Scientist: The target is Killer protein from Betaproteobacteria: MVKTFRHKGLQKFFESGSLAGVQPHHAARLRMQLAALDTAQEIEDMSIPGFRLHPLKGREKGRWSIWVNGSWRLTFEFRDGDAYVLDYEDYH

The starting antibody Fv, numbered sequentially along each chain, is: VH: QVQLVQSGAEVKKPGSSVKVSCKAFGGFLHRGSYSWVRQAPGQGLEWMGRITTSLDKTNYAQKFQGRVTLIADKSTNTAYMELSSLRSEDTAVYYCAGFNNLLIDGPGGIWGQGTMVTVSS VL: DIQMTQSPSSLSASVGDRVTITCRASQGIDDALAWYQQKPEKAPKSLIYAAAILASGVPSRFSGSGSGTDFTLTISSLQPEDFATYYCQQNDSDVSTFGGGTKVEIK

Predicted complex (target, then binder):
């Protein structure tokens, strides 16, 4: 289950479908990635082709990253079948 | 096909409470949100509140704060709306409406058939 | 709470007419606006999400536009089944609100 968000625009997208806080051309991919994350039982369920799942290091240790498009990433904590502190980040 | 089915019509006395159920058939709405909307006879739509099931989050219109309680039972795919301290002006059709942004075809929503609640002495 | 001012409150039109209904929000709501159709004795049906996204199964004669505070629902060529009341709804804040409705009647 998706439980909490760090990114307010991504949360509005999840709750209402608003595109204001996301890149509009990412909308379909974000729906697919959020749907996958919402249904995942284990972090390995997110090892989907093209997602480029990997753990983060340093200050972000304990978080995971998946690739959206270009320099954009979805990042999150995952534990006990739930996803927390979702962020939507441009890694320029 | 996804469907929302609401409980039957009710006649209530002033000062009592009513609890309307909204059962979801199909899978997508148990991972979205349920809104409750009422319509008094001859009037427009009035938003009462929303429960977002995955976020365990409820939001109420200020007018109904303290009188309305929204519940979602994930095990039965059923949402409930309880309205207390009923008055004659609460006479209305009460709708549940489901929404989910994560559908393959984009954002999707569906409305229940409505539940008439009549408050009279 | 964000107030939604919908206009006109009613209009008369003929089959084939172009119909335009407007909604104005009391503050900026970005694209967080939905449109609904309601026929007498029936539950509302979703038409438009996020100001401009057509709901599944809705005919292409329906379109939505706008952002910020000013929004428009357009029916390009009115059909007999389109005589109904139309509502806008803002979903930007945690507390949602509806417009007052626009009744579209046969001329």
């Amino acid at each position: 289950m998706v439980k909490t968000f760090r990114h307010k625009g991504l949360q509005k997208f999840f709750e209402s479908g608003s595109l204001a806080g996301v890149q509009p051309h990412h909308a379909a991919r974000l729906r697919m990635q959020l749907a996958a994350l919402d249904t995942a039982q284990e972090i390995e369920d997110m090892s989907i082709p093209g997602f480029r799942l990997h753990p983060l290091k340093g200050r972000e240790k304990g978080r995971w990253s998946i690739w959206v498009n270009g320099s954009w990433r979805l990042t999150f904590e995952f534990r006990d079948g739930d996803a927390y502190v979702l962020d939507y980040e441009d890694y320029h | 096909q996804v469907q929302l089915v609401q409980s039957g019509a009710e006649v209530k006395k002033p000062g009592s409470s009513v609890k309307v159920s909204c059962k979801a058939f199909g899978g997508f709405l148990h991972r979205g949100s349920y809104s409750w909307v009422r319509q008094a006879p001859g009037q427009g739509l009035e938003w009462m509140g929303r429960i977002t099931t995955s976020l365990d989050k409820t939001n109420y219109a200020q007018k109904f704060q303290g009188r309305v309680t929204l519940i979602a039972d994930k095990s039965t795919n059923t949402a409930y709306m309880e309205l207390s301290s009923l008055r004659s002006e609460d006479t209305a059709v009460y709708y549940c409406a489901g929404f989910n942004n994560l559908l393959i075809d984009g954002p999707g929503g569906i409305w229940g058939q409505g539940t008439m609640v009549t408050v009279s002495s | 709470d964000i107030q939604m001012t919908q206009s006109p409150s009613s209009l008369s039109a003929s089959v084939g007419d172009r119909v335009t209904i407007t909604c104005r929000a009391s503050q900026g709501i970005d694209d967080a606006l939905a449109w609904y159709q309601q026929k007498p004795e029936k539950a509302p049906k979703s038409l438009i999400y996020a100001a401009a996204i057509l709901a599944s199964g809705v005919p292409s004669r329906f379109s939505g536009s706008g952002s910020g505070t000013d929004f428009t629902l357009t029916i390009s060529s009115l059909q007999p089944e389109d005589f109904a009341t139309y509502y806008c709804q803002q979903n930007d804040s945690d507390v949602s609100t509806f417009g007052g409705g626009t009744k579209v009647e046969i001329k």

Colleague: All structures and effects on binding here are computational predictions from a model's assessment of the interface, not measurements.

Scientist: The first candidate combines H:L55F and H:N101P. H:Leu55 rests against target Lys3, Phe5, Phe14 and Glu15, while H:Asn101 touches target Gly17 and hydrogen-bonds to Arg31 and the Phe13 backbone. What happens?

Colleague: It is far less likely to bind, by the model, which finds no reliable placement. Proline lacks asparagine's hydrogen-bonding groups and phenylalanine may crowd the leucine's site, so either could be responsible.

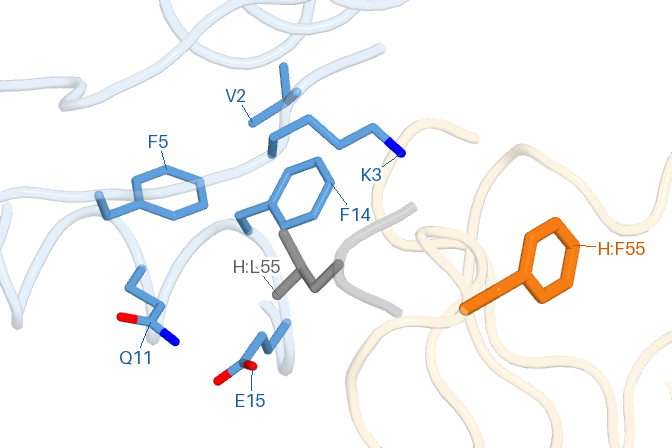
H:L55F overlaid on the earlier pose near target Lys3, Phe5, Phe14 and Glu15, with the old side chain gray, the new orange and target residues blue. Only one of the repeated predictions is pictured each time, with dashes for its possible hydrogen bonds; the text follows the consensus of the predictions, so the two can differ.

Scientist: What about H:L55Q at that same leucine, with H:P107E, where the proline grazes target Arg31?

Colleague: Expect a large reduction in affinity. H:Gln55 hydrogen-bonds to target Glu15 but gives up the leucine's packing, and H:Glu107 has no lasting contact. H:Ser54 gains a backbone hydrogen bond to target Lys3, while L:Asp92 loses one to Lys12. Polar bonds may be poor compensation for nonpolar packing here.

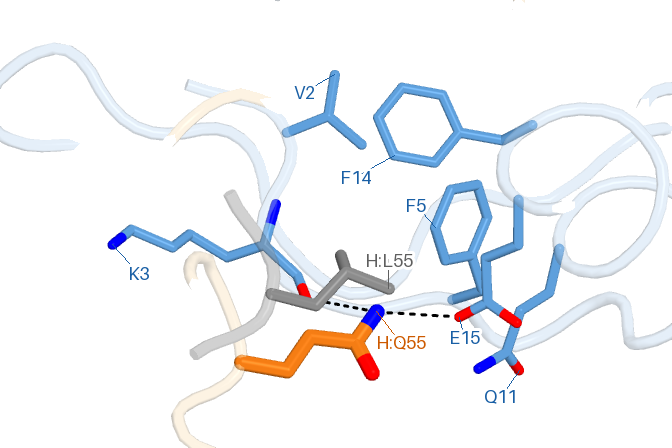
H:L55Q beside target Lys3, Phe5, Phe14 and Glu15.

Scientist: Next come H:F99L and H:L103I. H:Phe99 lies against target Glu15 and Ser16, and H:Leu103 brushes target Arg31.

Colleague: The model rates binding much less likely and cannot settle on a pose. Leucine may cover that helical surface less well than a flat ring, or isoleucine may reshape CDR-H3.

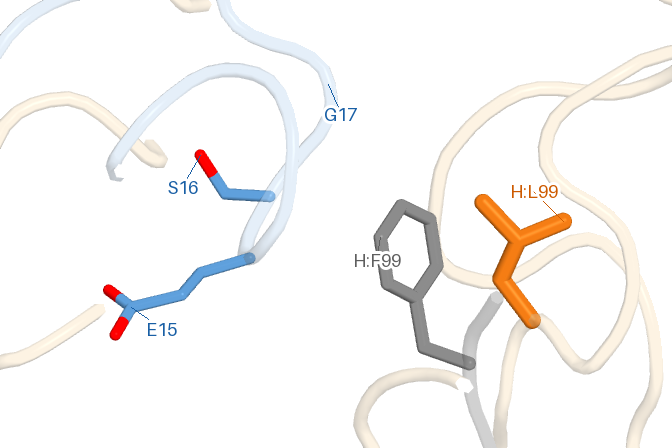
H:F99L near target Glu15, Ser16 and Gly17.

Scientist: And H:L55V with H:F99Y, replacing the leucine and phenylalanine that both meet target Glu15?

Colleague: That pair is expected to reduce affinity sharply, and no dependable complex emerges. Valine has less reach, and tyrosine adds a hydroxyl that needs room and a partner. Their effects cannot be separated.

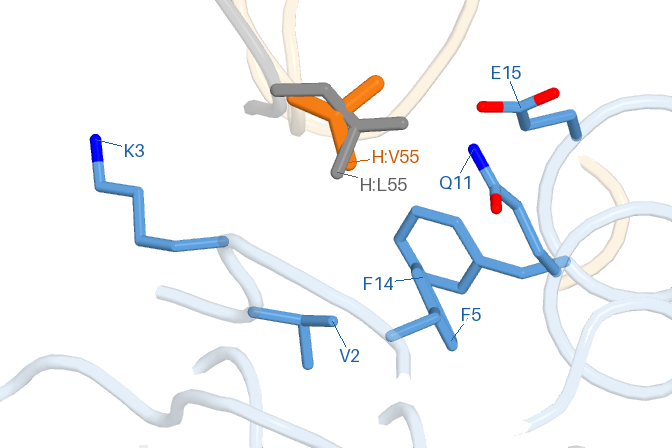
H:L55V overlaid on the earlier pose near target Lys3, Phe5, Phe14 and Glu15.

Scientist: In the light chain, L:Ile53 only skims target Arg31. How does L:I53N fare?

Colleague: It is much less likely to bind, by the model. The asparagine skims target Leu19 instead, and H:Phe99 gains contact with target Gly17. Those small shifts don't explain so large a drop.

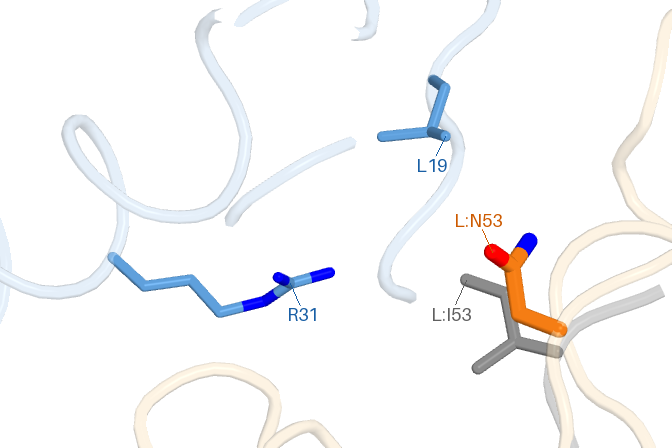
L:I53N near target Leu19 and Arg31.

Scientist: H:Thr58, in CDR-H2, has no consistent contact with the target. What does H:T58I do?

Colleague: It is expected to enhance affinity, and this becomes the working design. The isoleucine stays off the target too, so any benefit is presumably indirect, perhaps through support for the loop carrying H:Leu55.

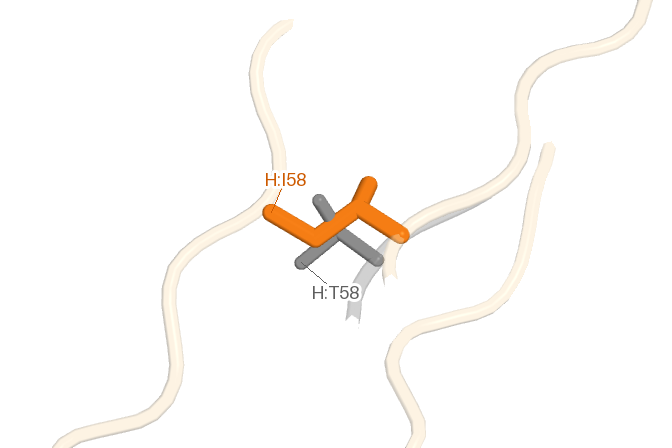
H:T58I, with no target residue close enough to show.

Scientist: Now H:T53S and H:I104V, where neither original residue keeps hold of the target.

Colleague: Binding becomes more likely, by the model, so both join H:T58I in the working design. Each removes a methyl group without creating a contact. The loops might settle more comfortably, but contacts don't account for the gain.

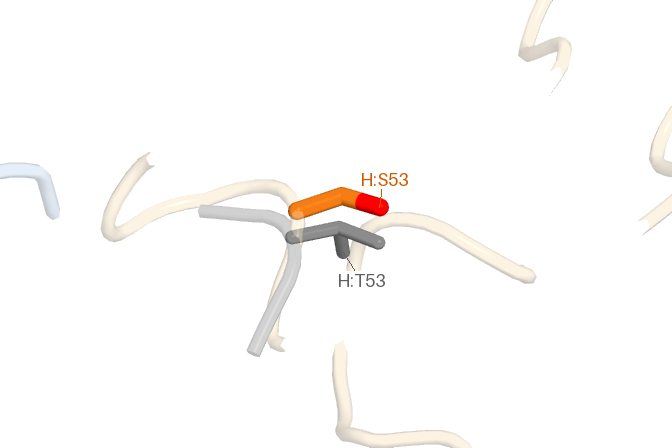
H:T53S, with no target residue within drawing range.

Scientist: L:Asp31 sits against target Ser18, hydrogen-bonding to it and to the Leu19 backbone. What follows from L:D31T?

Colleague: A steep fall in expected affinity, with no trustworthy pose. Threonine can hydrogen-bond, but its hydroxyl probably cannot reproduce the way the carboxylate grips this target loop.

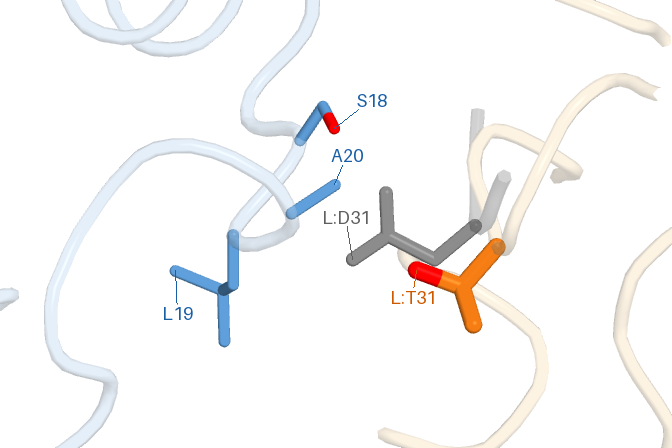
L:D31T overlaid on the earlier pose beside target Ser18, Leu19 and Ala20.

Scientist: What about H:P107T alone, at the proline that grazes target Arg31?

Colleague: This candidate is less likely to bind, by the model. The threonine has no regular target contact, although H:Leu102 picks up target Asp38 and L:Tyr49 picks up Gly17. Proline's rigidity may help shape CDR-H3, which would also fit the glutamate candidate.

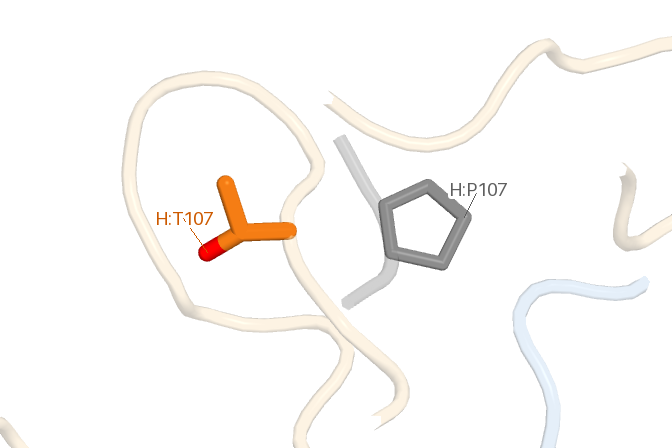
H:P107T, with the old binder overlaid on the new pose and no target residue near enough to draw.

Scientist: Suppose L:D31I replaces the aspartate that bonds to target Ser18 and Leu19.

Colleague: It is expected to reduce affinity greatly, and the pose is uncertain. Isoleucine's side chain cannot hydrogen-bond, so it would leave the loop's polar groups without their partner.

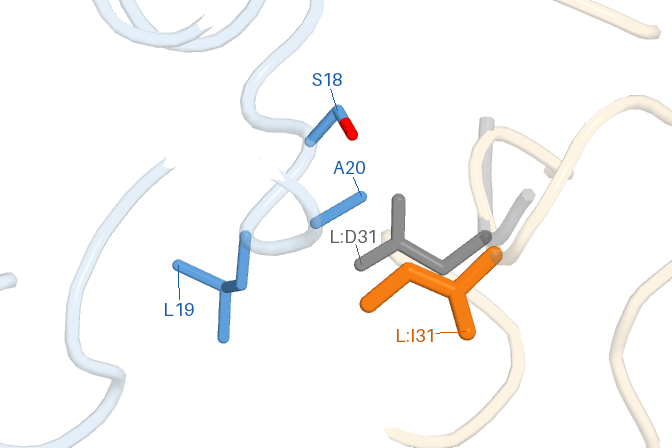
L:D31I overlaid on the earlier pose near target Ser18, Leu19 and Ala20.

Scientist: Then H:L102V with L:I53R? H:Leu102 nestles against target Phe14, Leu34 and Ala35, and L:Ile53 now lightly touches target Leu19 and Arg31.

Colleague: Binding is far less likely, by the model, which offers no firm arrangement. Valine may fall short of that hydrophobic patch, and the new arginine could repel target Arg31.

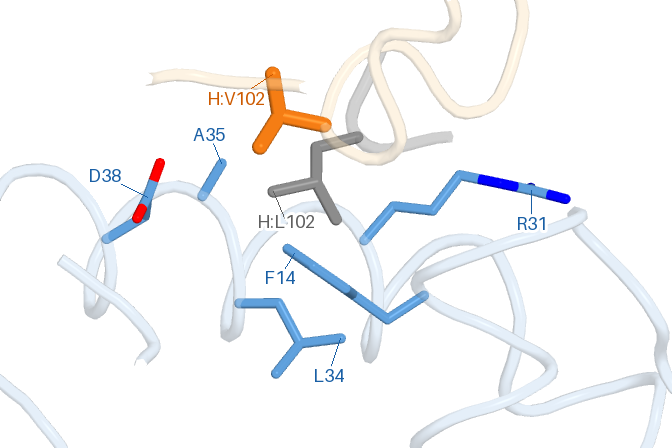
H:L102V overlaid on the earlier pose near target Phe14, Leu34 and Ala35.

Scientist: The binder's own H:Arg31 forms a salt bridge with target Asp38 and leans on Thr39. How does H:R31L do alongside H:L103F, at the leucine brushing target Arg31?

Colleague: Expected affinity is about unchanged, and the working design stays. H:Leu31 drops those contacts, while H:Phe103 still only brushes the target. The salt bridge seems dispensable, unless the phenylalanine offsets its loss.

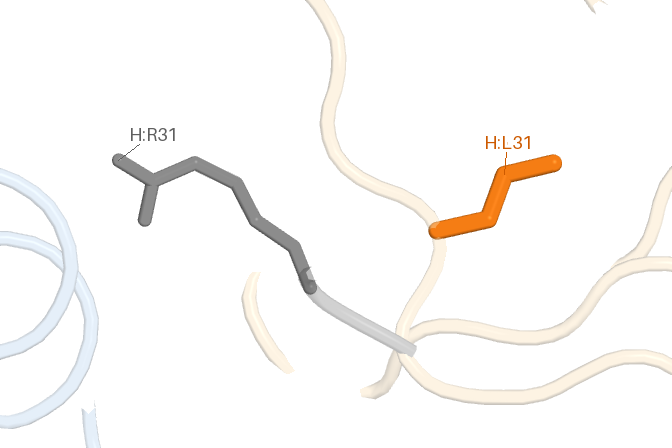
H:R31L, with the old binder overlaid on the new pose and no target residue close enough to show.

Scientist: And H:R31S alone, at that same salt bridge?

Colleague: It is about as likely to bind, by the model, and isn't carried forward. The serine touches target Phe14, and both it and H:His30 hydrogen-bond to target Asp38. Together, these candidates suggest positive charge is optional here.

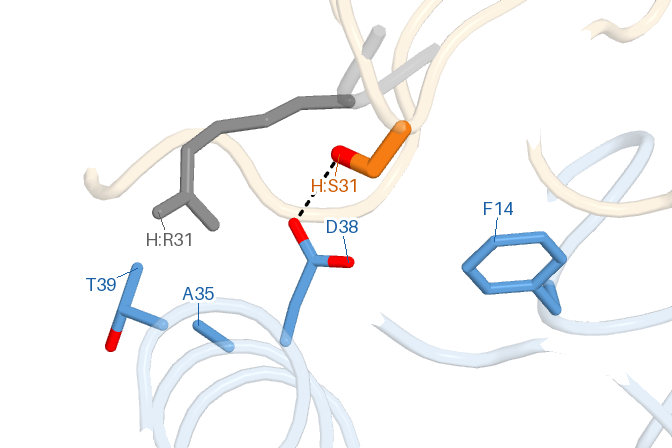
H:R31S among target Phe14, Ala35, Asp38 and Thr39.

Scientist: Next is H:R31K with H:L102I, changing the arginine at target Asp38 and the leucine at target Phe14, Leu34 and Ala35.

Colleague: They are expected to reduce affinity substantially, and no convincing pose appears. Since H:Arg31 tolerates more drastic replacements, I suspect H:L102I. Isoleucine branches nearer the backbone than leucine and may fit the patch poorly.

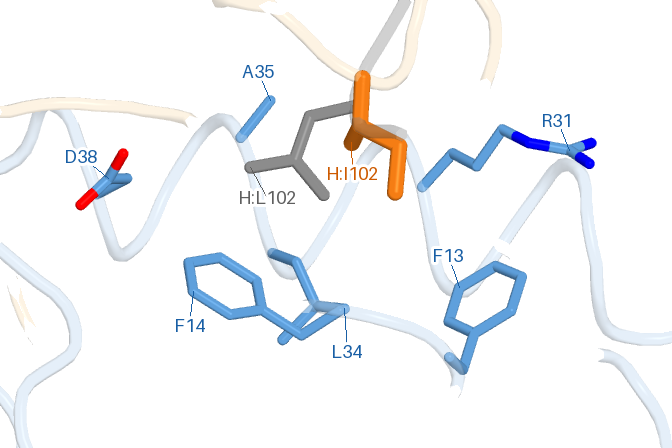
H:L102I near target Phe14, Leu34 and Ala35.

Scientist: What if that leucine takes H:L102F, together with H:S53F at a serine that stays clear of the target?

Colleague: The model makes binding much less likely. H:Phe53 reaches target Met1, while H:Phe102 keeps Phe14 and Leu34 but trades Ala35 for Arg31. H:Asn101 loses its contact with target Gly17. Either ring's bulk could be displacing the loops.

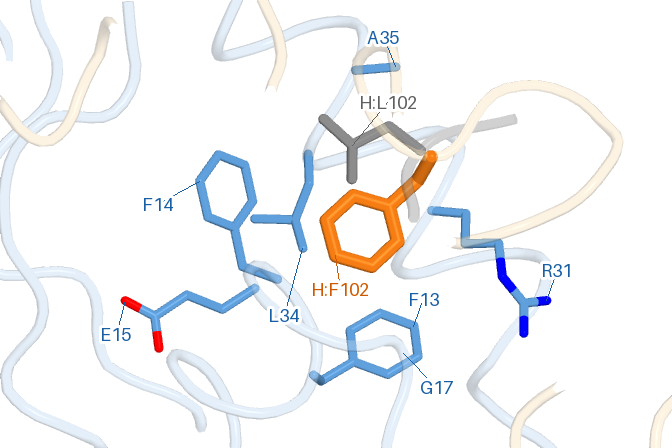
H:L102F beside target Phe14, Arg31, Leu34 and Ala35.

Scientist: H:Ser54 touches target Met1 and hydrogen-bonds to the Val2 backbone, and H:Gly106 just reaches target Arg31. What of H:S54V with H:G106Q?

Colleague: A large loss of affinity is expected. H:Val54 contacts target Met1 and Phe14 without that hydrogen bond, H:Gln106 makes no stable contact, and H:Arg31 gains target Met1. Losing either the hydroxyl or glycine's backbone freedom could matter.

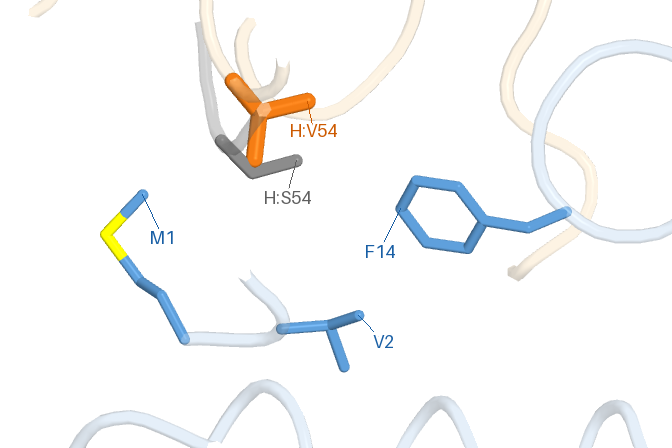
H:S54V near target Met1, Val2 and Phe14.

Scientist: How about H:G32F and H:T52I? Neither existing residue has a persistent target contact.

Colleague: The pair is expected to enhance affinity, and both enter the working design. H:Ile52 now lies against target Glu15, plausibly covering its nonpolar stem. H:Phe32 stays off the target but might brace the binder's loops, so neither earns sole credit.

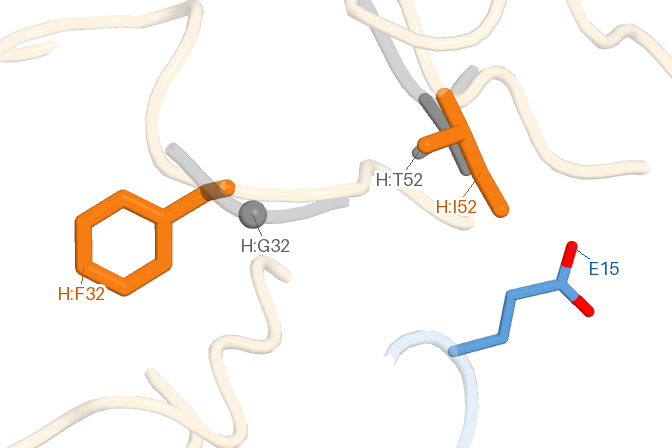
H:T52I and H:G32F with target Glu15.

Scientist: Consider H:S54D with L:D31E. H:Ser54 now only skims target Met1, Val2, Lys3 and Phe14, while L:Asp31 retains its bonds to target Ser18 and Leu19.

Colleague: That candidate is far less likely to bind, by the model, and its placement is unresolved. Glutamate keeps the charge but may overshoot the loop, consistent with a need for aspartate's geometry. The new charge near target Phe14 could also hurt.

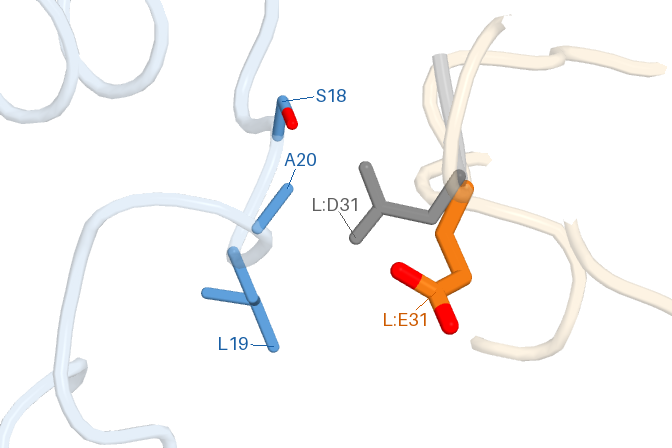
L:D31E overlaid on the earlier pose beside target Ser18, Leu19 and Ala20.

Scientist: Which design comes out best overall?

Colleague: The working design carrying H:G32F, H:T52I, H:T53S, H:T58I and H:I104V. It has a confidently modelled interface and is much more likely to bind than the start, by the model. Its sequence is: VH: QVQLVQSGAEVKKPGSSVKVSCKAFGGFLHRFSYSWVRQAPGQGLEWMGRIISSLDKINYAQKFQGRVTLIADKSTNTAYMELSSLRSEDTAVYYCAGFNNLLVDGPGGIWGQGTMVTVSS VL: DIQMTQSPSSLSASVGDRVTITCRASQGIDDALAWYQQKPEKAPKSLIYAAAILASGVPSRFSGSGSGTDFTLTISSLQPEDFATYYCQQNDSDVSTFGGGTKVEIK

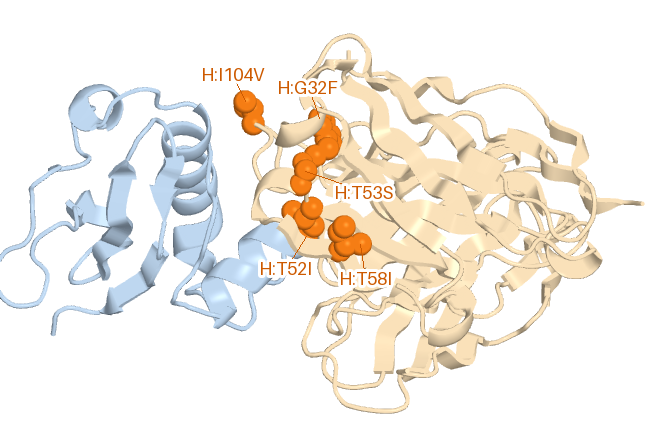
The final complex, with the target pale blue, the binder pale orange and side chains that differ from the start as orange spheres.

Scientist: So what does this target want from a binder?

Colleague: The predictions favor leucines on either side of target Phe14: H:Leu55 toward Lys3 and Phe5, and H:Leu102 toward Leu34 and Ala35. Around target Glu15 they favor the ring of H:Phe99, nonpolar H:Ile52 and a salt bridge from H:Lys57. H:Asn101 supplies hydrogen bonds to target Phe13 and Arg31, and L:Asp92 pairs with target Lys12. These preferences are tentative, because those positions change only in paired edits or not at all.

Single edits give firmer support to L:Asp31, a short carboxylate for the target's Ser18 and Leu19, and to keeping L:Ile53 and H:Pro107 despite their faint contacts. H:Arg31 is replaceable. The predictions argue against resizing or rebranching the central hydrophobic side chains, or assuming that an added contact helps. They favor preserving that core and adjusting the loop residues around it, including those that never touch the target.